Mutating a minibinder against a GYD domain protein

The target was a GYD domain superfamily protein from the PVC group.

Target sequence: MSSFLMLGKYSSESIKEMNPHRTDKAIGLIRELDGEVHSIYALLGEYDLAMLVDLSDNEKAMKASLGLSLLTGISFKTLPAVNVDDFDKIIGEM

Starting minibinder sequence: SAKDQYRRLYLYAKRMYLESIAFLERLAREEGPANPRLMRAIDNALENNRESLAAAEARFKVVMAQ

Modelled complex:
Amino acid sequence: MSSFLMLGKYSSESIKEMNPHRTDKAIGLIRELDGEVHSIYALLGEYDLAMLVDLSDNEKAMKASLGLSLLTGISFKTLPAVNVDDFDKIIGEM
Amino acid sequence: SAKDQYRRLYLYAKRMYLESIAFLERLAREEGPANPRLMRAIDNALENNRESLAAAEARFKVVMAQ
């Protein structure tokens, strides 16, 4: 399993499709890809949604991004993420 | 060394972005011509991955210069 941060943004055209059912759709699609959603937040600025997810590989992360885009109208920027404790060990040794 | 470990994290991120781009380019060729909505989603994802890869490389260069 690998961790990904998914930052989502509606377009000016797709923002009218915003509704609370998007959250259950997002969780359900990640689970259909055998993943898990650890955290999900509505964001109040440049982005509209943040999800921290576990998925087995990049291909599944891209399938999740594309699937959610088609299902919800939200475009995702998806970043591979590493555990902060592991990252901090590295930079603390620099 | 700590710089060697950071380099490995960057190489991991770079590989992830390049694999994602390769997958998206293949999907665009195989499925995109028949599906304009899918093609637009693929184009957006390609743009996002290319931007993120460029940002990761820029950050890596700054870190290695320290």

All structures here were modeled, so every effect on binding is a prediction rather than a measurement.

The first trial made E51I in the binder's second helix, where E51 formed a salt bridge with target K77. Predicted binding was about the same. I51 had no stable contact, while binder Y6 gained one with target M94. The salt bridge seemed dispensable, and the starting design remained the parent sequence.

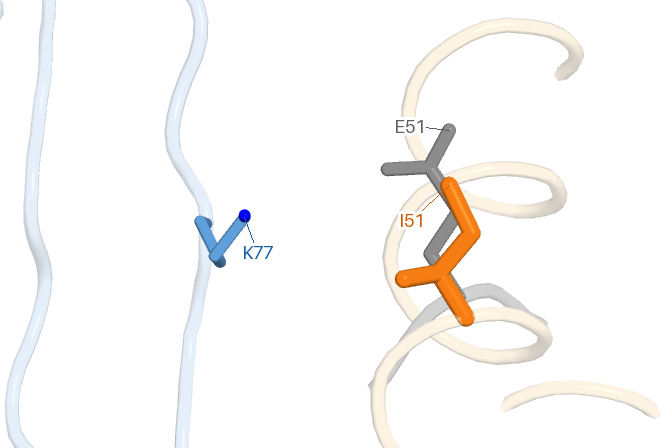
E51I beside target K77, with the old side chain in gray, the new one in orange and target residues in blue. These views use one predicted model apiece and draw its polar contacts as dashes; only those that persist from model to model count as bonds in the text.

Trial 2 made M16W in the first helix. M16 lay against target F4, N58 and P80, and its backbone hydrogen-bonded to N58. The mutation was computed to be neutral and was not kept. Tryptophan also reached target A61, M62 and T78, trading the hydrogen bond to N58 for one to the T78 backbone. Touching more of the target did not by itself help.

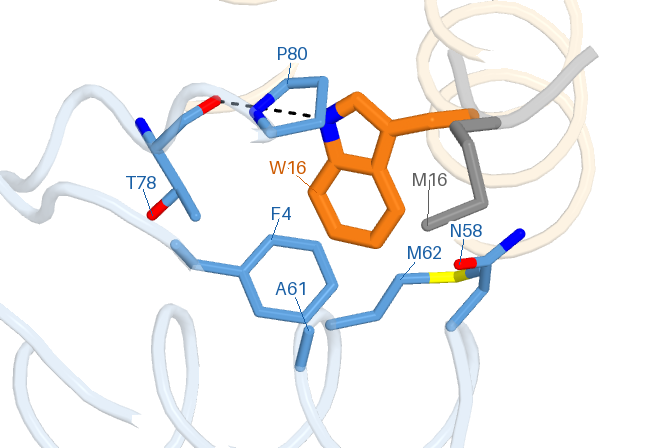
M16W among target F4, N58, A61, M62, T78 and P80.

In trial 3, E57D shortened a second-helix residue that had no lasting contact with the target. The variant was predicted to bind better and became the parent sequence. D57 also stayed off the target, although binder L9 gained a contact with target V82. The contacts do not readily explain the improvement.

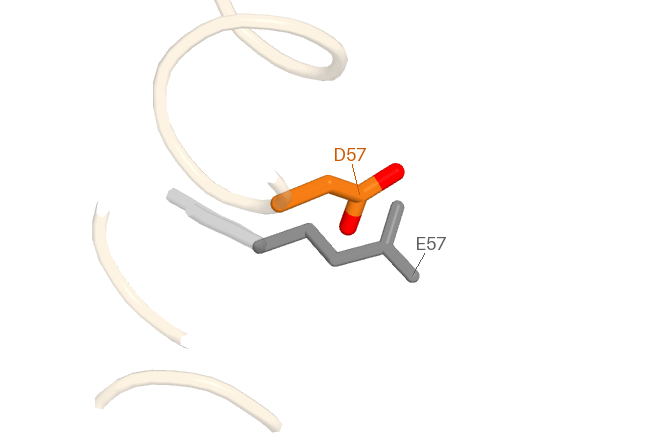
E57D, with no target residue near enough to be drawn.

Trial 4 combined Y12E and L24R in the first helix. Y12 had rested on target V82, and L24 on target M62 and L66. Predicted binding was far weaker, and the variant could not be placed reliably on the target. Putting charges against nonpolar side chains was the likely cause, but this trial could not separate the two mutations.

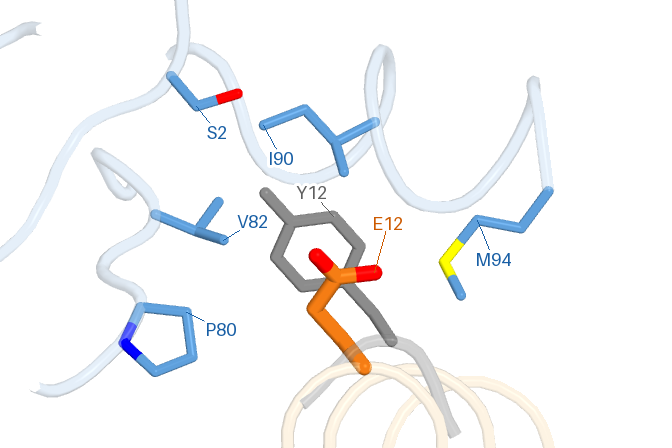
Y12E, overlaid on the parent's pose, near target S2, P80, V82, I90 and M94.

Trial 5 paired L11M, at a first-helix position with no steady target partner, with Y12I, which replaced the ring touching target V82. Together they were predicted to weaken binding. Neither new residue held a contact. Binder L9 lost target V82 and F87, and binder L24 lost target M62, although the binder's ends picked up target E93 and M94. The shorter isoleucine may have failed to reach V82, but L11M could also have contributed.

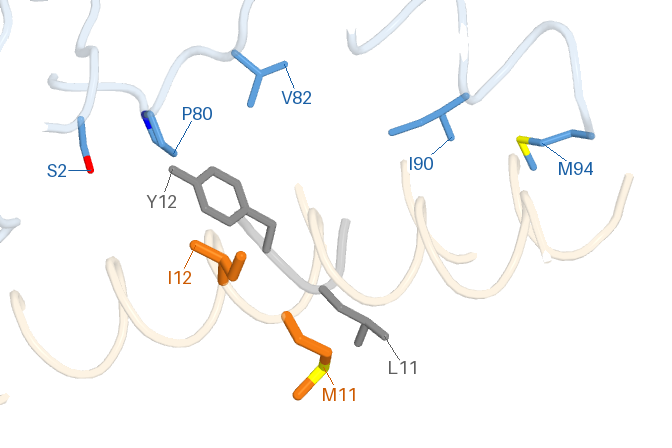
Y12I and L11M with target S2, P80, V82, I90 and M94.

In trial 6, A56L enlarged a second-helix residue that lay off the interface. Predicted binding hardly changed, and the parent sequence stayed. L56 found no partner either, which probably left its added nonpolar surface unused. Elsewhere, binder A2 and Y6 met target E93 and M94, while binder L9 lost target V82.

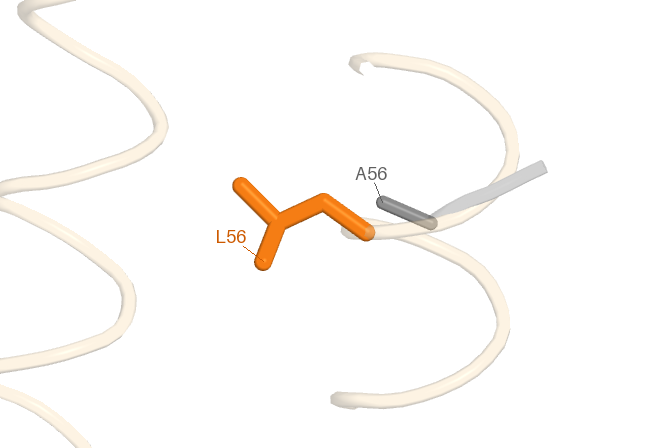
A56L, with no target residue close enough to show.

Trial 7 made F23W in the first helix, where phenylalanine sat against target E59, M62 and K63. This was computed to be unfavorable. W23 kept those neighbors and added target L66, but binder R26 lost its salt bridge with target E59, and binder L9 and Y12 left target V82. New contacts formed with target S2, E93 and M94. The larger ring may have nudged the helix out of its better position.

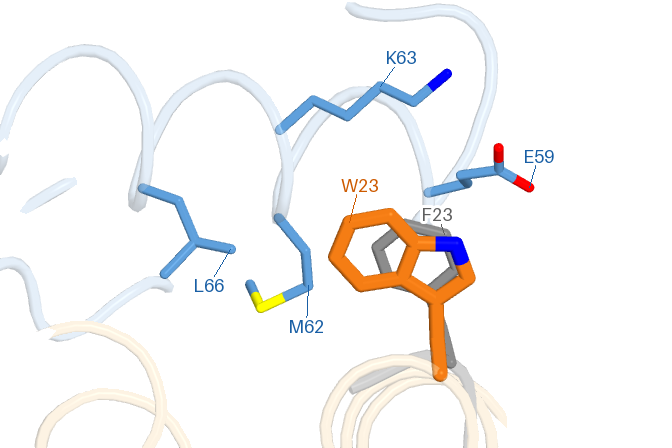
F23W among target E59, M62, K63 and L66.

In trial 8, Q5G removed a side chain early in the first helix that had leaned on target F87. The mutation was predicted to strengthen binding and was carried forward. G5 only grazed target I90 and I91. Glycine usually costs a helix some stability, but removing a polar side chain may have let this end settle against a nonpolar patch. The contacts alone do not establish that.

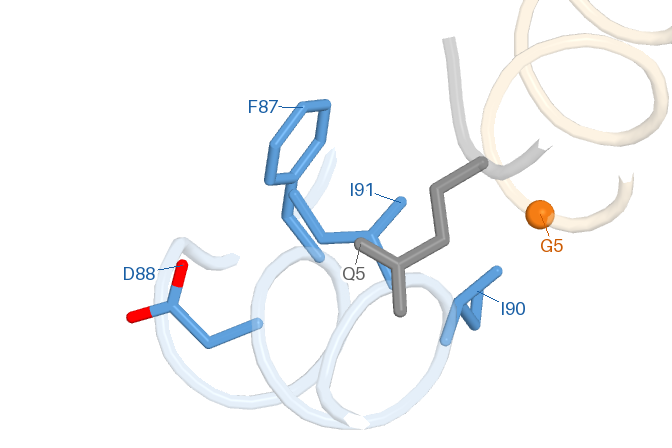
Q5G near target F87, D88, I90 and I91.

Trial 9 made Y6R and Y12L, replacing first-helix tyrosines that touched target F87 and V82, respectively. The variant was expected to be a weaker binder. R6 lay against target I91, and L12 had no stable contact. Binder L9 also lost its packing with target V82, as did binder E19 with target N58. Aromatic rings may suit the nonpolar patch better, though neither mutation was tested alone.

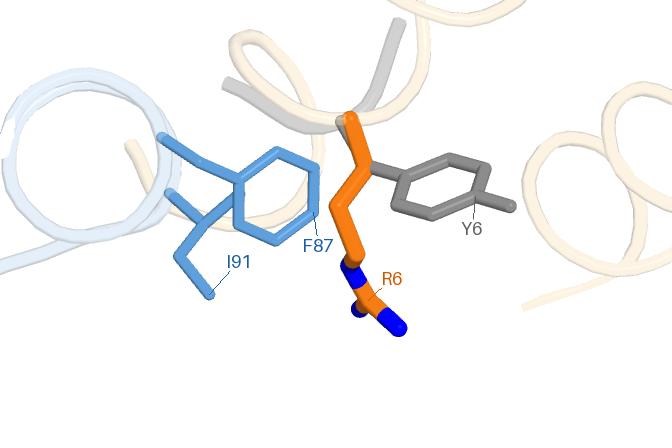
Y6R beside target F87 and I91.

Trial 10 joined E19L in the first helix with A45N in the second. E19 had touched and hydrogen-bonded to target N58, while A45 only brushed target L66. Predicted binding was stronger, and both mutations entered the parent sequence. L19 still lay against target N58, which now hydrogen-bonded to binder S20. N45 formed a hydrogen bond with target S65 and packed against L66, and binder R8 gained a salt bridge with target E93. Asparagine plausibly spanned a gap that alanine could not, while serine took over the polar role of glutamate, but the credit belongs to the pair.

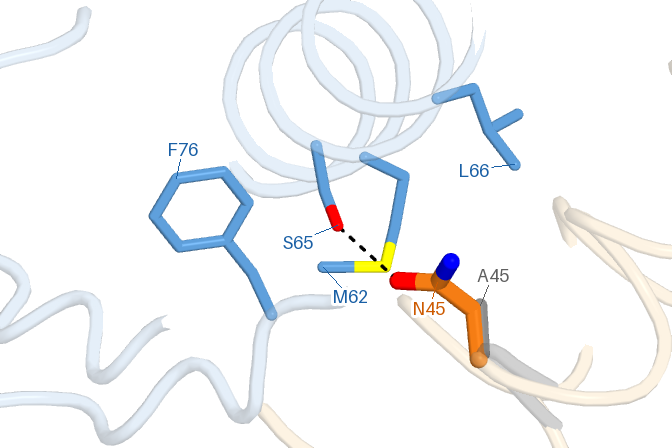
A45N with target M62, S65, L66 and F76.

Trial 11 made D4E and A13I in the first helix. D4 had no regular target partner, and A13 just reached target P80. Predicted binding stayed about level, so neither was kept. I13 rested more fully on P80 and E4 remained free, while the salt bridge from binder R8 to target E93 disappeared. The mutations might have offset each other, or each might have mattered little.

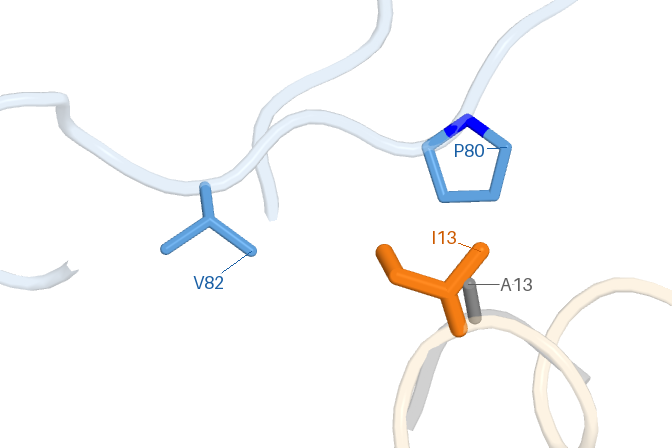
A13I near target P80 and V82.

Trial 12 made A13I alone, again replacing the alanine at the edge of target P80. This variant was predicted to bind about as well as the parent sequence, which was retained. Isoleucine packed against P80 with no losses elsewhere, suggesting that the site had room for it but gained little from being filled.

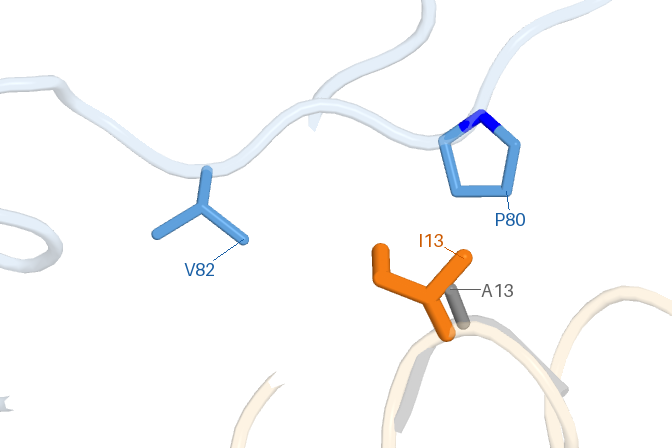
A13I beside target P80 and V82.

Trial 13 made D4E alone, lengthening the acidic side chain that had no target partner. It too was computed to be neutral and was set aside. E4 made no lasting contact, binder R8 lost target E93, and binder N45 lost its packing on target L66. The single mutations thus gave no sign that trial 11 had concealed a gain.

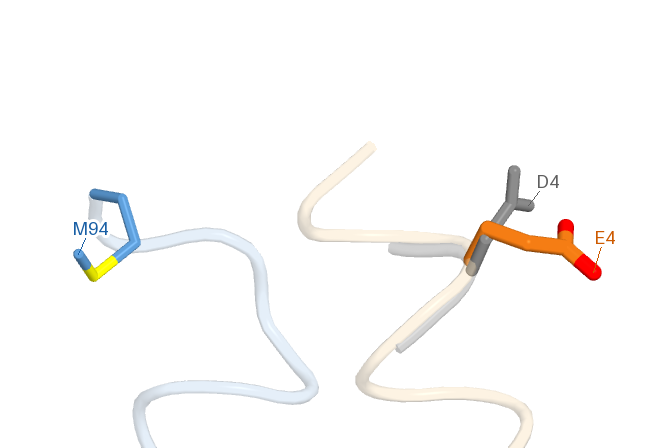
D4E with target M94.

In trial 14, F23I removed the ring that lay on target E59, M62 and K63. Predicted binding was essentially unchanged, and F23 stayed. I23 touched target N58, E59 and M62, while binder L38 reached target L66. Together with trial 7, this suggested that the position tolerated a smaller nonpolar side chain more easily than a larger one.

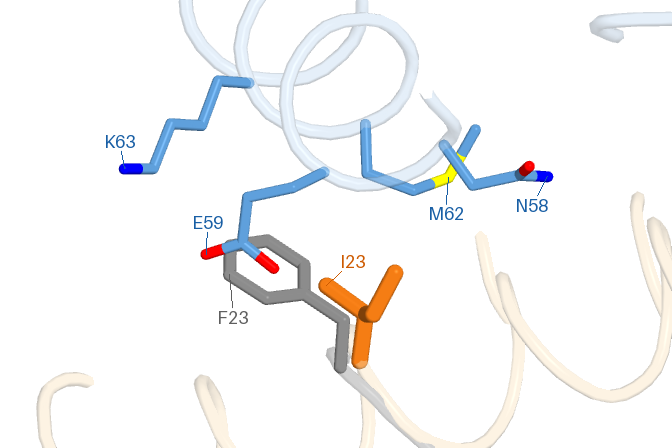
F23I among target N58, E59, M62 and K63.

Trial 15 made N48D in the second helix, where N48 hydrogen-bonded to the backbone of target F76 and touched target K77. The mutation had little predicted effect and was not adopted. D48 still touched K77 but lost the hydrogen bond, and contacts made by binder R8, L9 and N45 also lapsed. Aspartate lacks the amide's hydrogen-bond donor, but its negative charge near the lysine may have compensated.

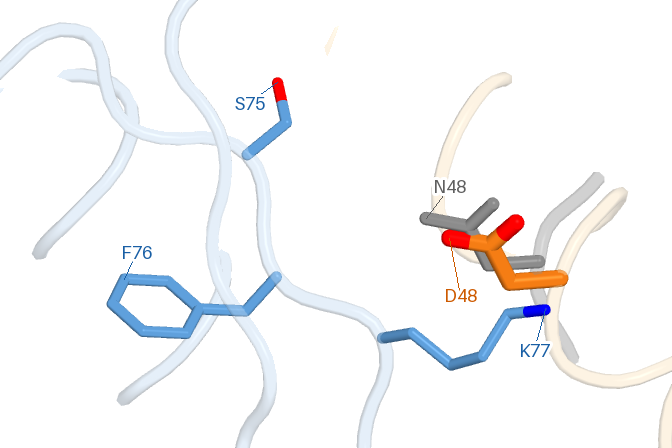
N48D beside target S75, F76 and K77.

Trial 16 made L24K, replacing the first-helix leucine that nestled against target M62 and L66. The variant was predicted to bind far worse, and no dependable bound pose emerged. Burying a charge against these nonpolar residues was probably too costly. L24R might therefore have been enough to explain trial 4, though that does not show Y12E was harmless.

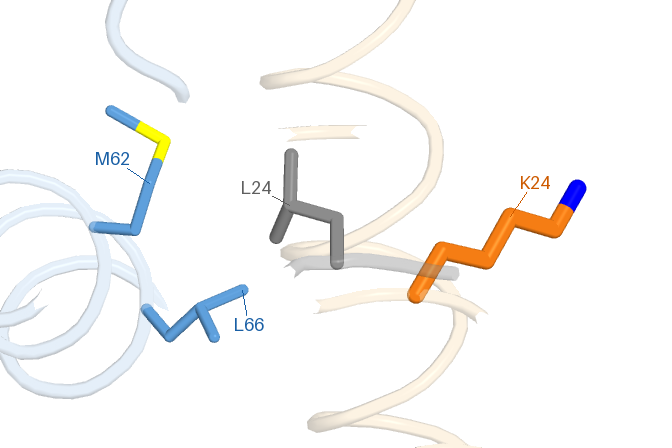
L24K, overlaid on the parent's pose, beside target M62 and L66.

The best design overall came from trial 10 and carried Q5G, E19L, A45N and E57D. It was predicted to bind far better than the starting design, and its interface was modeled with confidence.

Final sequence: SAKDGYRRLYLYAKRMYLLSIAFLERLAREEGPANPRLMRAIDNNLENNRESLAAADARFKVVMAQ

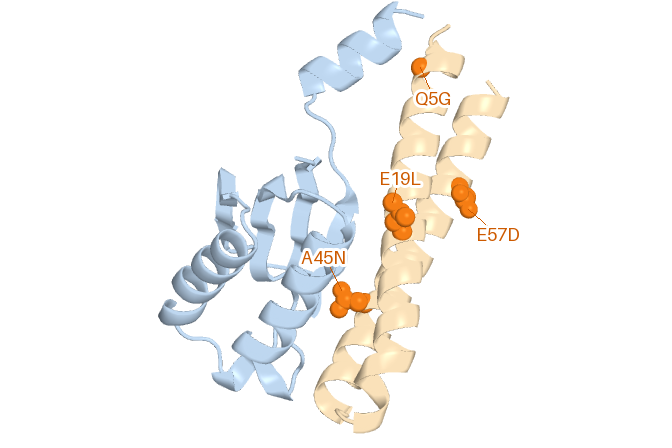
The final complex, with the target in pale blue, the binder in pale orange and side chains that differ from the start as orange spheres.

For this target, the predictions favor a binder whose first helix covers the exposed nonpolar surface. Binder Y6, L9 and Y12 covered the patch formed by target V82, F87, I90 and I91, beside a minimal residue at binder position 5. Binder M16 and Y17 met target P80, and binder F23 and L24, with I42 from the second helix, covered target M62 and L66. Leucine is favored at position 24, a nonpolar residue smaller than tryptophan at 23 and, less certainly, tyrosines at 6 and 12.

Around this core, the favored design placed hydrogen bonds from binder S20 and N45 to target N58 and S65, and from binder R37 and N48 to the target backbone, with a salt bridge from binder R26 to target E59. L19 and N45 were favored as a pair, and D57 for unclear reasons. The predictions argue most strongly against a positive charge at binder position 24, and they give no reason to add bulk at 13, 16 or 56.